# Mutating a minibinder against a RelE/ParE family toxin

The target is a type II toxin-antitoxin system RelE/ParE family toxin from Bacteroidota.

Target sequence: MRYKLIIQPEVFEDIQQGIDWYNSRQKGLGKRFFNAVQHEYKTLRVNPGFQVRYDEVKCLPVKKFPYMIHYYINEESKTVVIMGVINTYLNPSIWEKRTGKIN

Starting minibinder: MKKLSKEELKKIKDLAKKDKKELKKDAEDFLKKLIKIFGNNPRKIYDYYIQALEKGILSEKEVRARFLYLGLFGDDEYLDVVNEYLEKQ

Backbone model:
């Protein structure tokens, strides 16, 4: 069984910037980054229930890359809302602005 | 590979403009609109966006955003064509 995914517009920019950066470092690395993100998205569709570090917002690490997927689950509608795909070394205040008050 | 008509390409450009304005909501609806236009055919949708890019109807950033969308929301066949695109970058 799968959850519906909703992706905030900023997330497409997050992923595109990551792809561009990794391609500037090594040809083909942007593709690897995108596929790593996509693999984690497949997990979120089926089993989004990972432990959350902050109240109401969950994090899922992207394997092999220093990125995390920030999301929350609306269990009533069986929906996962993707809030960001953020480099783990960025300023935490960026996360706070995007995640805002969920409730 | 058959080239797309100007009217077909204009329809995609108009949809991309509308979707860009509404991307903060539910991106899944945009895939449904593409399927209504082109059928559930990942190769045809991919080729359409490549021609739109080559003819300058959509910008590189617009097409890349659409391919990321297809790779995330589509089935594995969509991911396959998206990976072909990413490999060429």
């Amino acid at each position: 069984m799968r959850y519906k995914l909703i992706i905030q517009p900023e997330v497409f920019e997050d992923i595109q910037q990551g792809i561009d950066w990794y391609n500037s470092r090594q040809k083909g690395l942007g593709k690897r980054f995108f596929n790593a993100v996509q693999h984690e998205y497949k997990t979120l569709r089926v089993n989004p229930g990972f432990q959350v570090r902050y109240d109401e917002v969950k994090c899922l690490p992207v394997k092999k890359f220093p990125y995390m997927i920030h999301y929350y689950i609306n269990e009533e509608s069986k929906t996962v809302v993707i809030m960001g795909v953020i480099n783990t070394y960025l300023n935490p205040s960026i996360w706070e602005k995007r995640t805002g008050k969920i409730n | 590979m058959k080239k797309l008509s100007k009217e077909e390409l204009k329809k995609i450009k108009d949809l991309a403009k509308k979707d860009k304005k509404e991307l903060k909501k539910d991106a899944e609806d945009f895939l449904k609109k593409l399927i209504k236009i082109f059928g559930n055919n990942p190769r045809k949708i991919y080729d359409y966006y490549i021609q739109a890019l080559e003819k300058g109807i959509l910008s590189e950033k617009e097409v890349r955003a659409r391919f990321l969308y297809l790779g995330l929301f589509g089935d594995d066949e969509y991911l396959d064509v998206v990976n072909e695109y990413l490999e060429k970058q």

Every structure and mutation effect described here is a computer prediction, not a measurement.

## Round 1: S59T

The binder's S59 sits in a loop and has no lasting contact with the target. Does S59T strengthen predicted binding?

No, predicted binding stays about the same. Threonine keeps the hydroxyl and adds a methyl group, but it doesn't engage the target either, which probably explains the result. The starting design remains the incumbent, the best so far and the base for the next round.

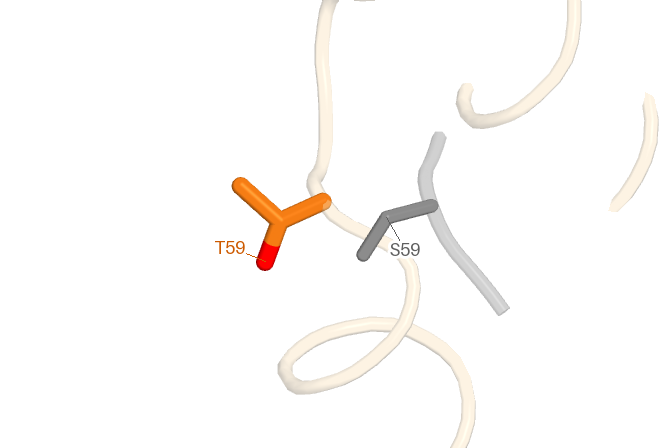
S59T, with the old side chain in gray and the new one in orange; target residues are blue in close-ups, but none is near enough to appear here. The close-ups each come from a single predicted structure, whose polar contacts are dashed; only those that persist from model to model count as bonds in the text.

## Round 2: K25V+D75I

K25 lies in the binder's helix 1 and D75 in a loop, and neither touches the target consistently. Is K25V+D75I predicted to enhance affinity, reduce it or leave it alone?

It is predicted to reduce affinity, so the pair is dropped. Neither new residue engages the target. Elsewhere, binder D26 now rests against target K4, while binder L68 loses touch with target Q16. These small shifts don't clearly explain the decline.

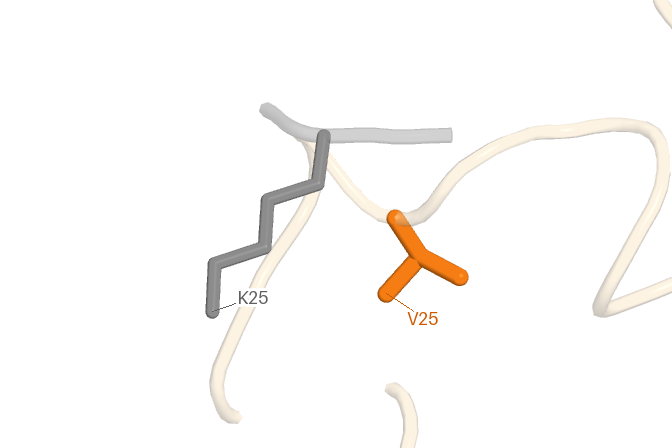
K25V, with the old binder overlaid on the new pose and no target residue close enough to draw.

## Round 3: L68Y

The binder's L68, in helix 4, nestles into a largely hydrophobic patch formed by target F12, I15, Q16, I19 and F34. What happens to predicted binding with L68Y?

Predicted binding decreases, and the incumbent stands. Tyrosine touches the same residues and adds a hydrogen bond to target Q16, but the salt bridge from binder R64 to target D20 disappears. The ring may be too bulky here for an extra hydrogen bond to compensate.

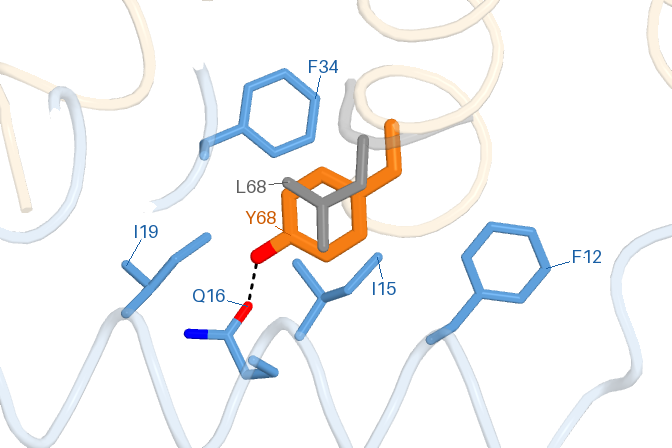
L68Y among target residues F12, I15, Q16, I19 and F34.

## Round 4: K24W+D26K+G71Q

On the binder, K24 in helix 1 has no regular target contact, loop residue D26 forms a salt bridge with target K4, and G71 in helix 4 grazes target F34 and Q38. Should we expect K24W+D26K+G71Q to boost binding?

No, expect a steep decline. The variant can't be placed reliably on the target, so its contacts are unknown. Lysine at 26 could repel target K4, and glutamine could crowd the space that glycine leaves open, but both are guesses. None of the mutations is kept.

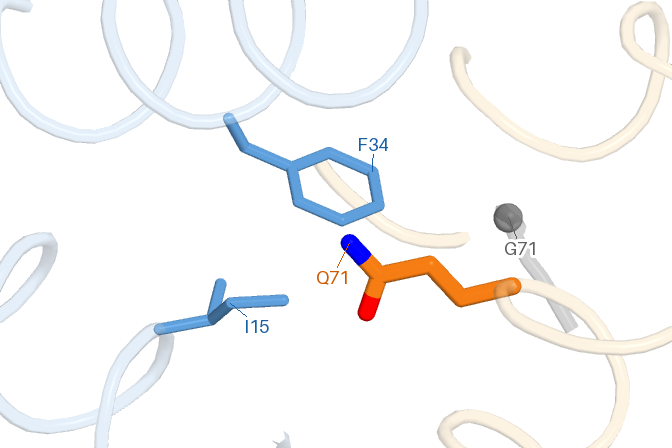
G71Q near target I15 and F34, with the variant overlaid on the earlier design's pose.

## Round 5: L68I

The binder's L68 still lies against target F12, I15, Q16, I19 and F34. Does L68I strengthen predicted binding?

Yes, predicted binding is stronger, and this variant becomes the incumbent. Isoleucine touches the same residues, so the contacts alone don't account for the gain. It matches leucine in size but branches closer to the backbone, a shape that may fit the patch better without the bulk of tyrosine.

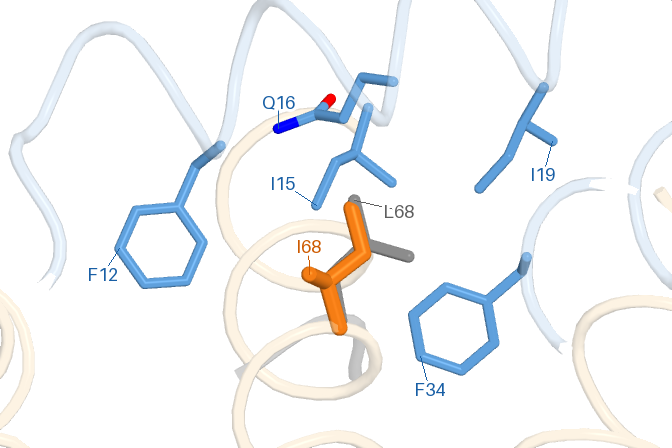
L68I among target residues F12, I15, Q16, I19 and F34.

## Round 6: F73H+E87D

In the incumbent, F73 of helix 4 leans on target L5, I7 and R45, while E87 of helix 5 lies against target K31 and forms a salt bridge with it. Is F73H+E87D affinity-enhancing, affinity-reducing or neutral in the prediction?

It is predicted to be affinity-enhancing, and both mutations join the incumbent. Histidine gives up the old packing to sit against target Y41 and hydrogen-bond with Y41 and R45. Aspartate preserves the pairing with target K31, while a backbone hydrogen bond between binder G71 and target Q38 is lost. A ring able to make polar contacts plausibly suits this site, although neither mutation is tested alone.

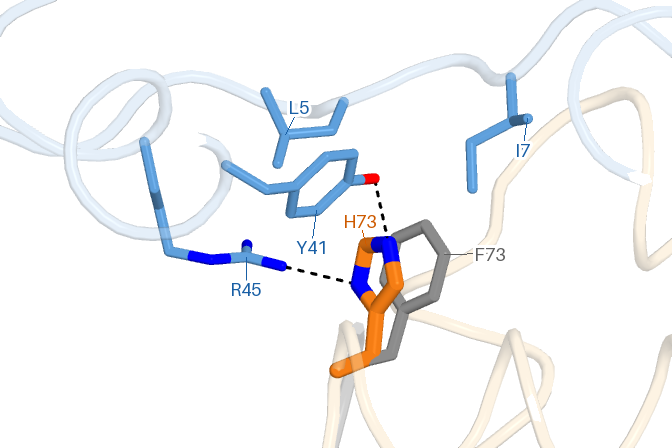
F73H beside target L5, I7, Y41 and R45.

## Round 7: F30W+N83D

The binder's F30, in helix 2, makes no sustained target contact. Its N83, in helix 5, touches target K31 and hydrogen-bonds to target N35. If we introduce F30W+N83D, what happens to predicted binding?

Predicted binding falls sharply, and the pair is discarded. Tryptophan stays off the target, and aspartate keeps K31 but loses the bond to N35. Binder H73 also lets go of target Y41, and binder A65 of target F12. Aspartate lacks asparagine's hydrogen bond donor, which may matter, but the larger tryptophan could also disturb the binder's own packing.

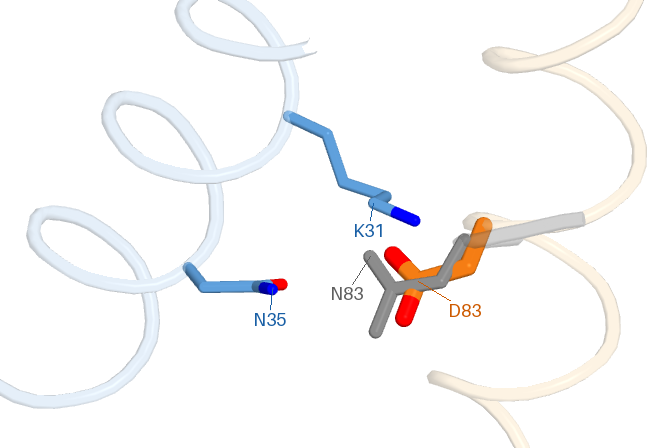
N83D beside target K31 and N35.

## Round 8: I37A+L72S

I37, in the binder's helix 2, has no stable target contact, whereas L72 in helix 4 presses against target F34, Q38 and Y41. Should we expect a boost from I37A+L72S?

No, expect much weaker binding. The incumbent stays. Alanine doesn't engage the target, and serine retains none of leucine's packing, making only a backbone hydrogen bond with target R45. Salt bridges from binder E28 to target R45 and binder K61 to target E13 vanish, as does binder A65's contact with target F12. Removing a central hydrophobic side chain is the likely cost, though I37A may also loosen the fold.

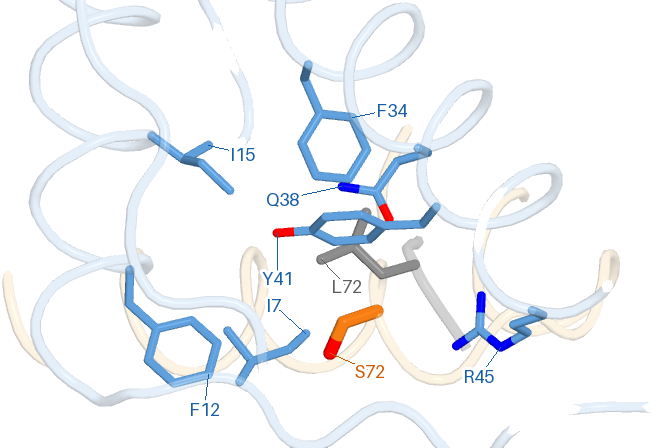
L72S with target I7, F12, I15, F34, Q38, Y41 and R45.

## Round 9: L23F+E84K+L86I

The binder's L23, in helix 1, touches target F12. In its helix 5, E84 has no regular target partner, and L86 rests on target I19, K31 and F34. Does L23F+E84K+L86I strengthen modelled binding?

Yes, modelled binding strengthens, and all three mutations enter the incumbent. Phenylalanine keeps the F12 contact, and lysine stays off the target. Isoleucine holds leucine's partners while adding target G30 and a backbone hydrogen bond with target N23. Binder Y69 also reaches target I7, though binder E28 loses its salt bridge to target R45. A snugger helix 5 or aromatic packing on F12 could be responsible, but their effects can't be separated.

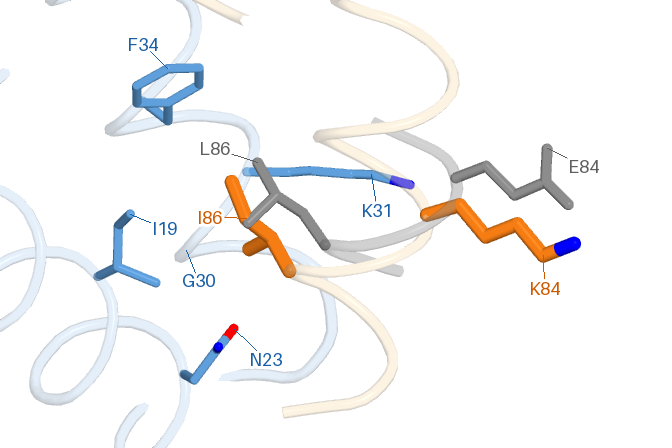
L86I and E84K with target I19, N23, G30, K31 and F34.

## Round 10: K61H+Y69H+G71Y

Along the binder's helix 4, K61 forms a salt bridge with target E13, Y69 lies against target I7 and F12, and G71 brushes target F34 and Q38. Would you class K61H+Y69H+G71Y as raising, lowering or preserving predicted affinity?

It lowers predicted affinity greatly and is set aside. H61 swaps the salt bridge for hydrogen bonds to target E13 and Q16, and H69 loses I7. Y71 spreads over target F34, N35 and Q38, with hydrogen bonds to N35 and, through the backbone, Q38. Meanwhile, binder L72 and H73 lose hydrogen bonds to target R45 and Y41 respectively, and binder L79 leaves target F34. Tyrosine may be wedging its neighbours away, though either histidine could contribute.

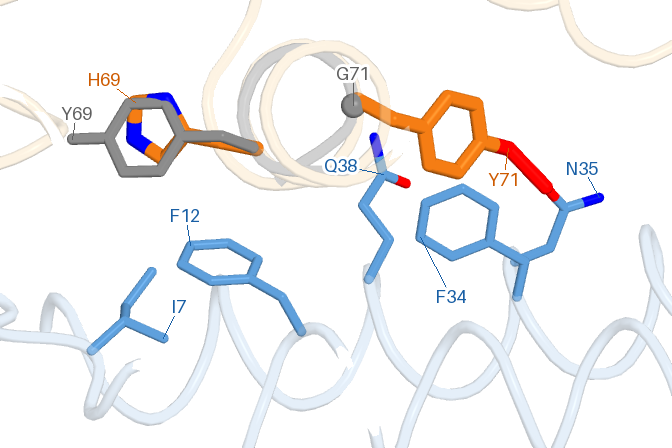
G71Y and Y69H with target I7, F12, F34, N35 and Q38.

## Round 11: I68F

The incumbent's I68 contacts target F12, I15, Q16 and F34. What does introducing I68F do to computed binding?

Computed binding decreases, so isoleucine stays. Phenylalanine reaches target I19 as well, and binder R64 gains a salt bridge to target E13. However, binder F23 loses target F12, and binder I86 loses target N23 and G30. Together with L68Y, this suggests that an aromatic ring here fits only at the expense of contacts elsewhere.

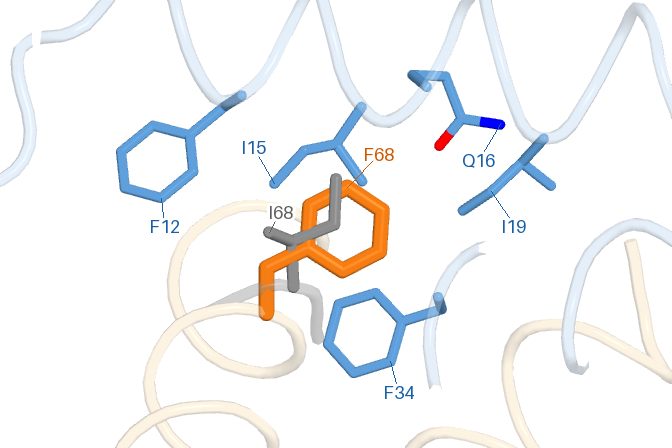
I68F among target residues F12, I15, Q16, I19 and F34.

## Round 12: F23I+N83G

Binder F23 rests on target F12, while binder N83 touches target K31 and hydrogen-bonds to target N35. Should we expect F23I+N83G to improve binding?

No, expect a decline, which leaves the incumbent in place. Isoleucine doesn't hold the F12 contact, and glycine only skims K31, with no bond to N35. Binder Y69 also loses target I7. Both smaller residues probably give up useful contacts, and glycine may destabilise helix 5.

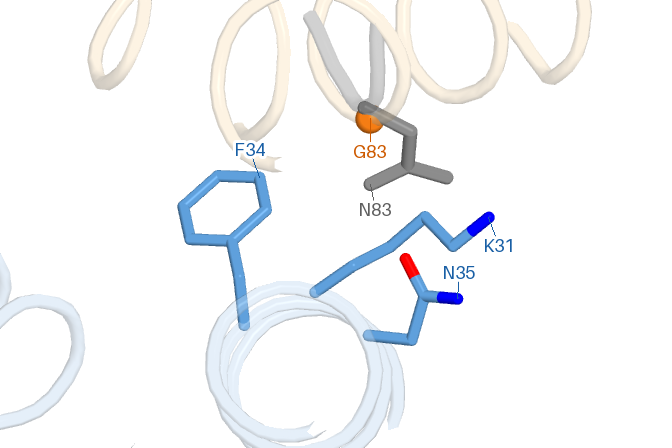
N83G near target K31, F34 and N35.

## Round 13: K61R+A65L+H73T

In the binder's helix 4, K61 lies against target E13 in a salt bridge, A65 touches target F12, and H73 hydrogen-bonds to target Y41 and R45. Does K61R+A65L+H73T strengthen predicted binding?

No, predicted binding gets much weaker, and nothing is carried forward. Arginine keeps the salt bridge and leucine keeps F12, but threonine hardly reaches R45 and misses Y41. Binder F23 loses target F12, and binder L72 loses its backbone bond with target R45. New salt bridges to target K42 and R45 don't make up the difference. Losing the histidine is a plausible cause, as is crowding at position 65.

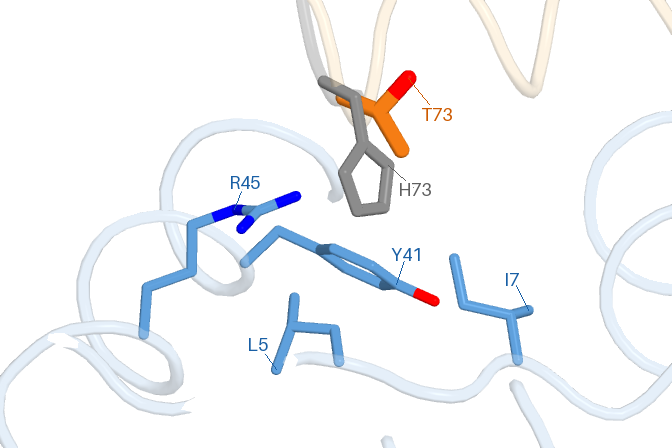
H73T with target L5, I7, Y41 and R45.

## Round 14: R64T+H73L+Q89Y

Binder R64, in helix 4, leans on target Q16, which also hydrogen-bonds with Q89 at the binder's tail. Binder H73 engages target Y41 and R45. Is R64T+H73L+Q89Y predicted to be affinity-enhancing, affinity-reducing or neutral?

It is predicted to be strongly affinity-reducing, so the incumbent holds. Threonine still touches Q16, but tyrosine does not, and leucine makes only a backbone hydrogen bond with R45. Binder F23 and A65 both leave target F12. Leucine's side chain can't replace histidine's hydrogen bonds, which may explain part of the drop.

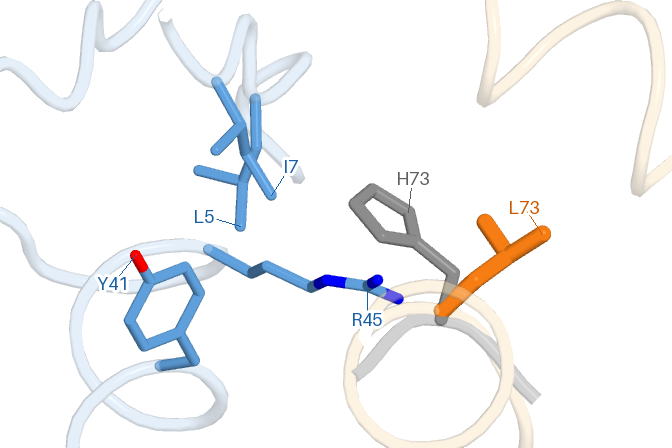
H73L with target L5, I7, Y41 and R45.

## Round 15: E28W+L72F

The binder's E28, in helix 2, just grazes target K4. Its L72 sits against target F34, Q38 and Y41 and makes a backbone hydrogen bond with target R45. What happens to modelled binding with E28W+L72F?

Modelled binding drops steeply, and neither mutation is kept. Tryptophan settles against K4, and phenylalanine adds target I7, I15 and V37 to leucine's contacts. Yet binder H73 comes away from target Y41, and binder F23 from target F12. The larger ring at 72 may displace the adjacent histidine, although E28W can't be ruled out.

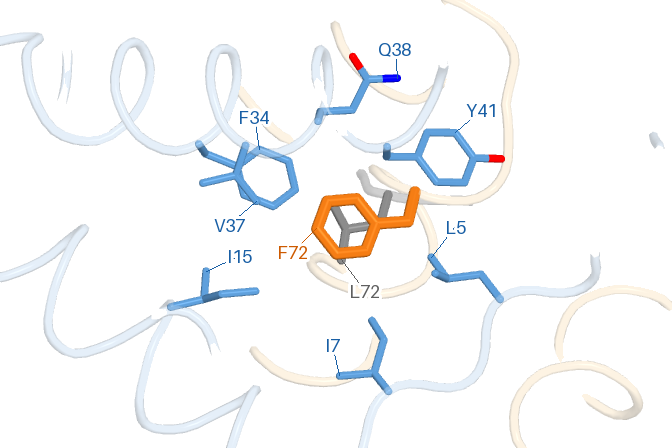
L72F with target L5, I7, I15, F34, V37, Q38 and Y41.

## Round 16: G71A+H73L+N83D

Binder G71 lightly touches target F34 and Q38, binder H73 holds target Y41 and R45, and binder N83 meets target K31 and N35. Should we expect G71A+H73L+N83D to boost binding?

No, expect a large decline, and the incumbent is retained. The binder shifts on the target. Alanine meets F34, but leucine scarcely touches R45, and aspartate disengages. Binder F23, R64 and V82 lose target F12, Q16 and F34 respectively. Lost hydrogen bonds at 73 and 83 would fit earlier rounds, and even a methyl group at 71 might add crowding.

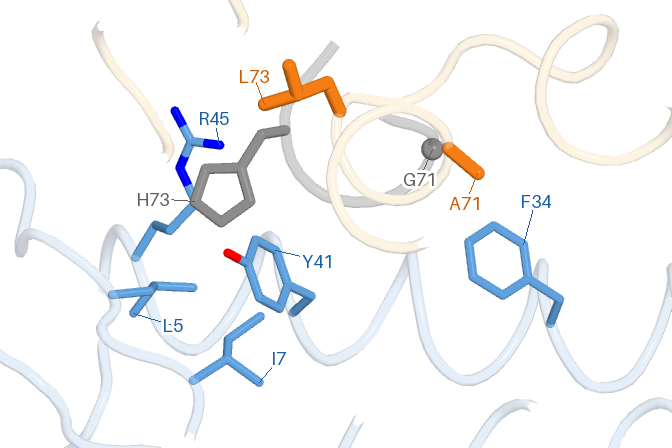
H73L and G71A with target L5, I7, F34, Y41 and R45.

## The final design: L23F+L68I+F73H+E84K+L86I+E87D

The best design is the incumbent from round 9, which also carries the mutations of rounds 5 and 6. It is predicted to bind far better than the start, and its interface is modelled with confidence.

Final sequence: MKKLSKEELKKIKDLAKKDKKEFKKDAEDFLKKLIKIFGNNPRKIYDYYIQALEKGILSEKEVRARFIYLGLHGDDEYLDVVNKYIDKQ

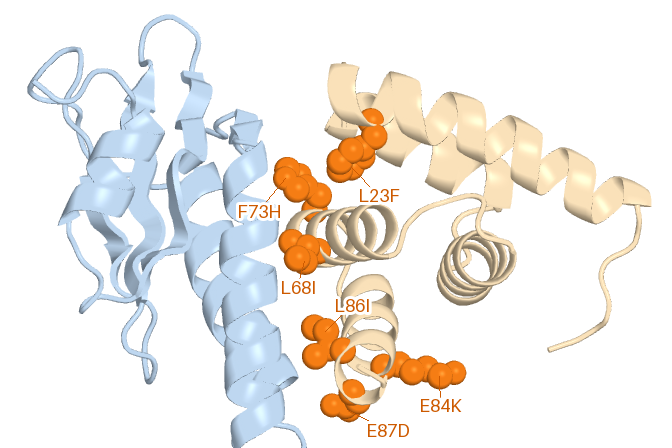
The final complex, with the target in pale blue, the binder in pale orange and the side chains that differ from the start as orange spheres.

## What this target wants from a binder

The predictions favor medium-sized aliphatic side chains against the target's hydrophobic surface around F12, I15, I19, F34 and Y41. The binder supplies I68 and L72 from helix 4, and L79, V82 and I86 from helix 5, while its F23, A65 and Y69 gather around target F12. Isoleucine at 68 is the only improvement shown in isolation.

Around that core, the favored design has matched polar partners: histidine at 73 for target Y41 and R45, asparagine at 83 for target N35, lysine at 61 for target E13, and an acid at 87 for target K31.

The predictions disfavor phenylalanine or tyrosine at binder position 68. With less certainty, because these mutations come in groups, they also argue against shrinking or enlarging L72, adding a side chain at G71, replacing H73 with leucine or threonine, and replacing N83 with aspartate or glycine. Bulky residues at 68, 71 and 72 can add contacts of their own while others disappear, so judge each mutation across the whole interface.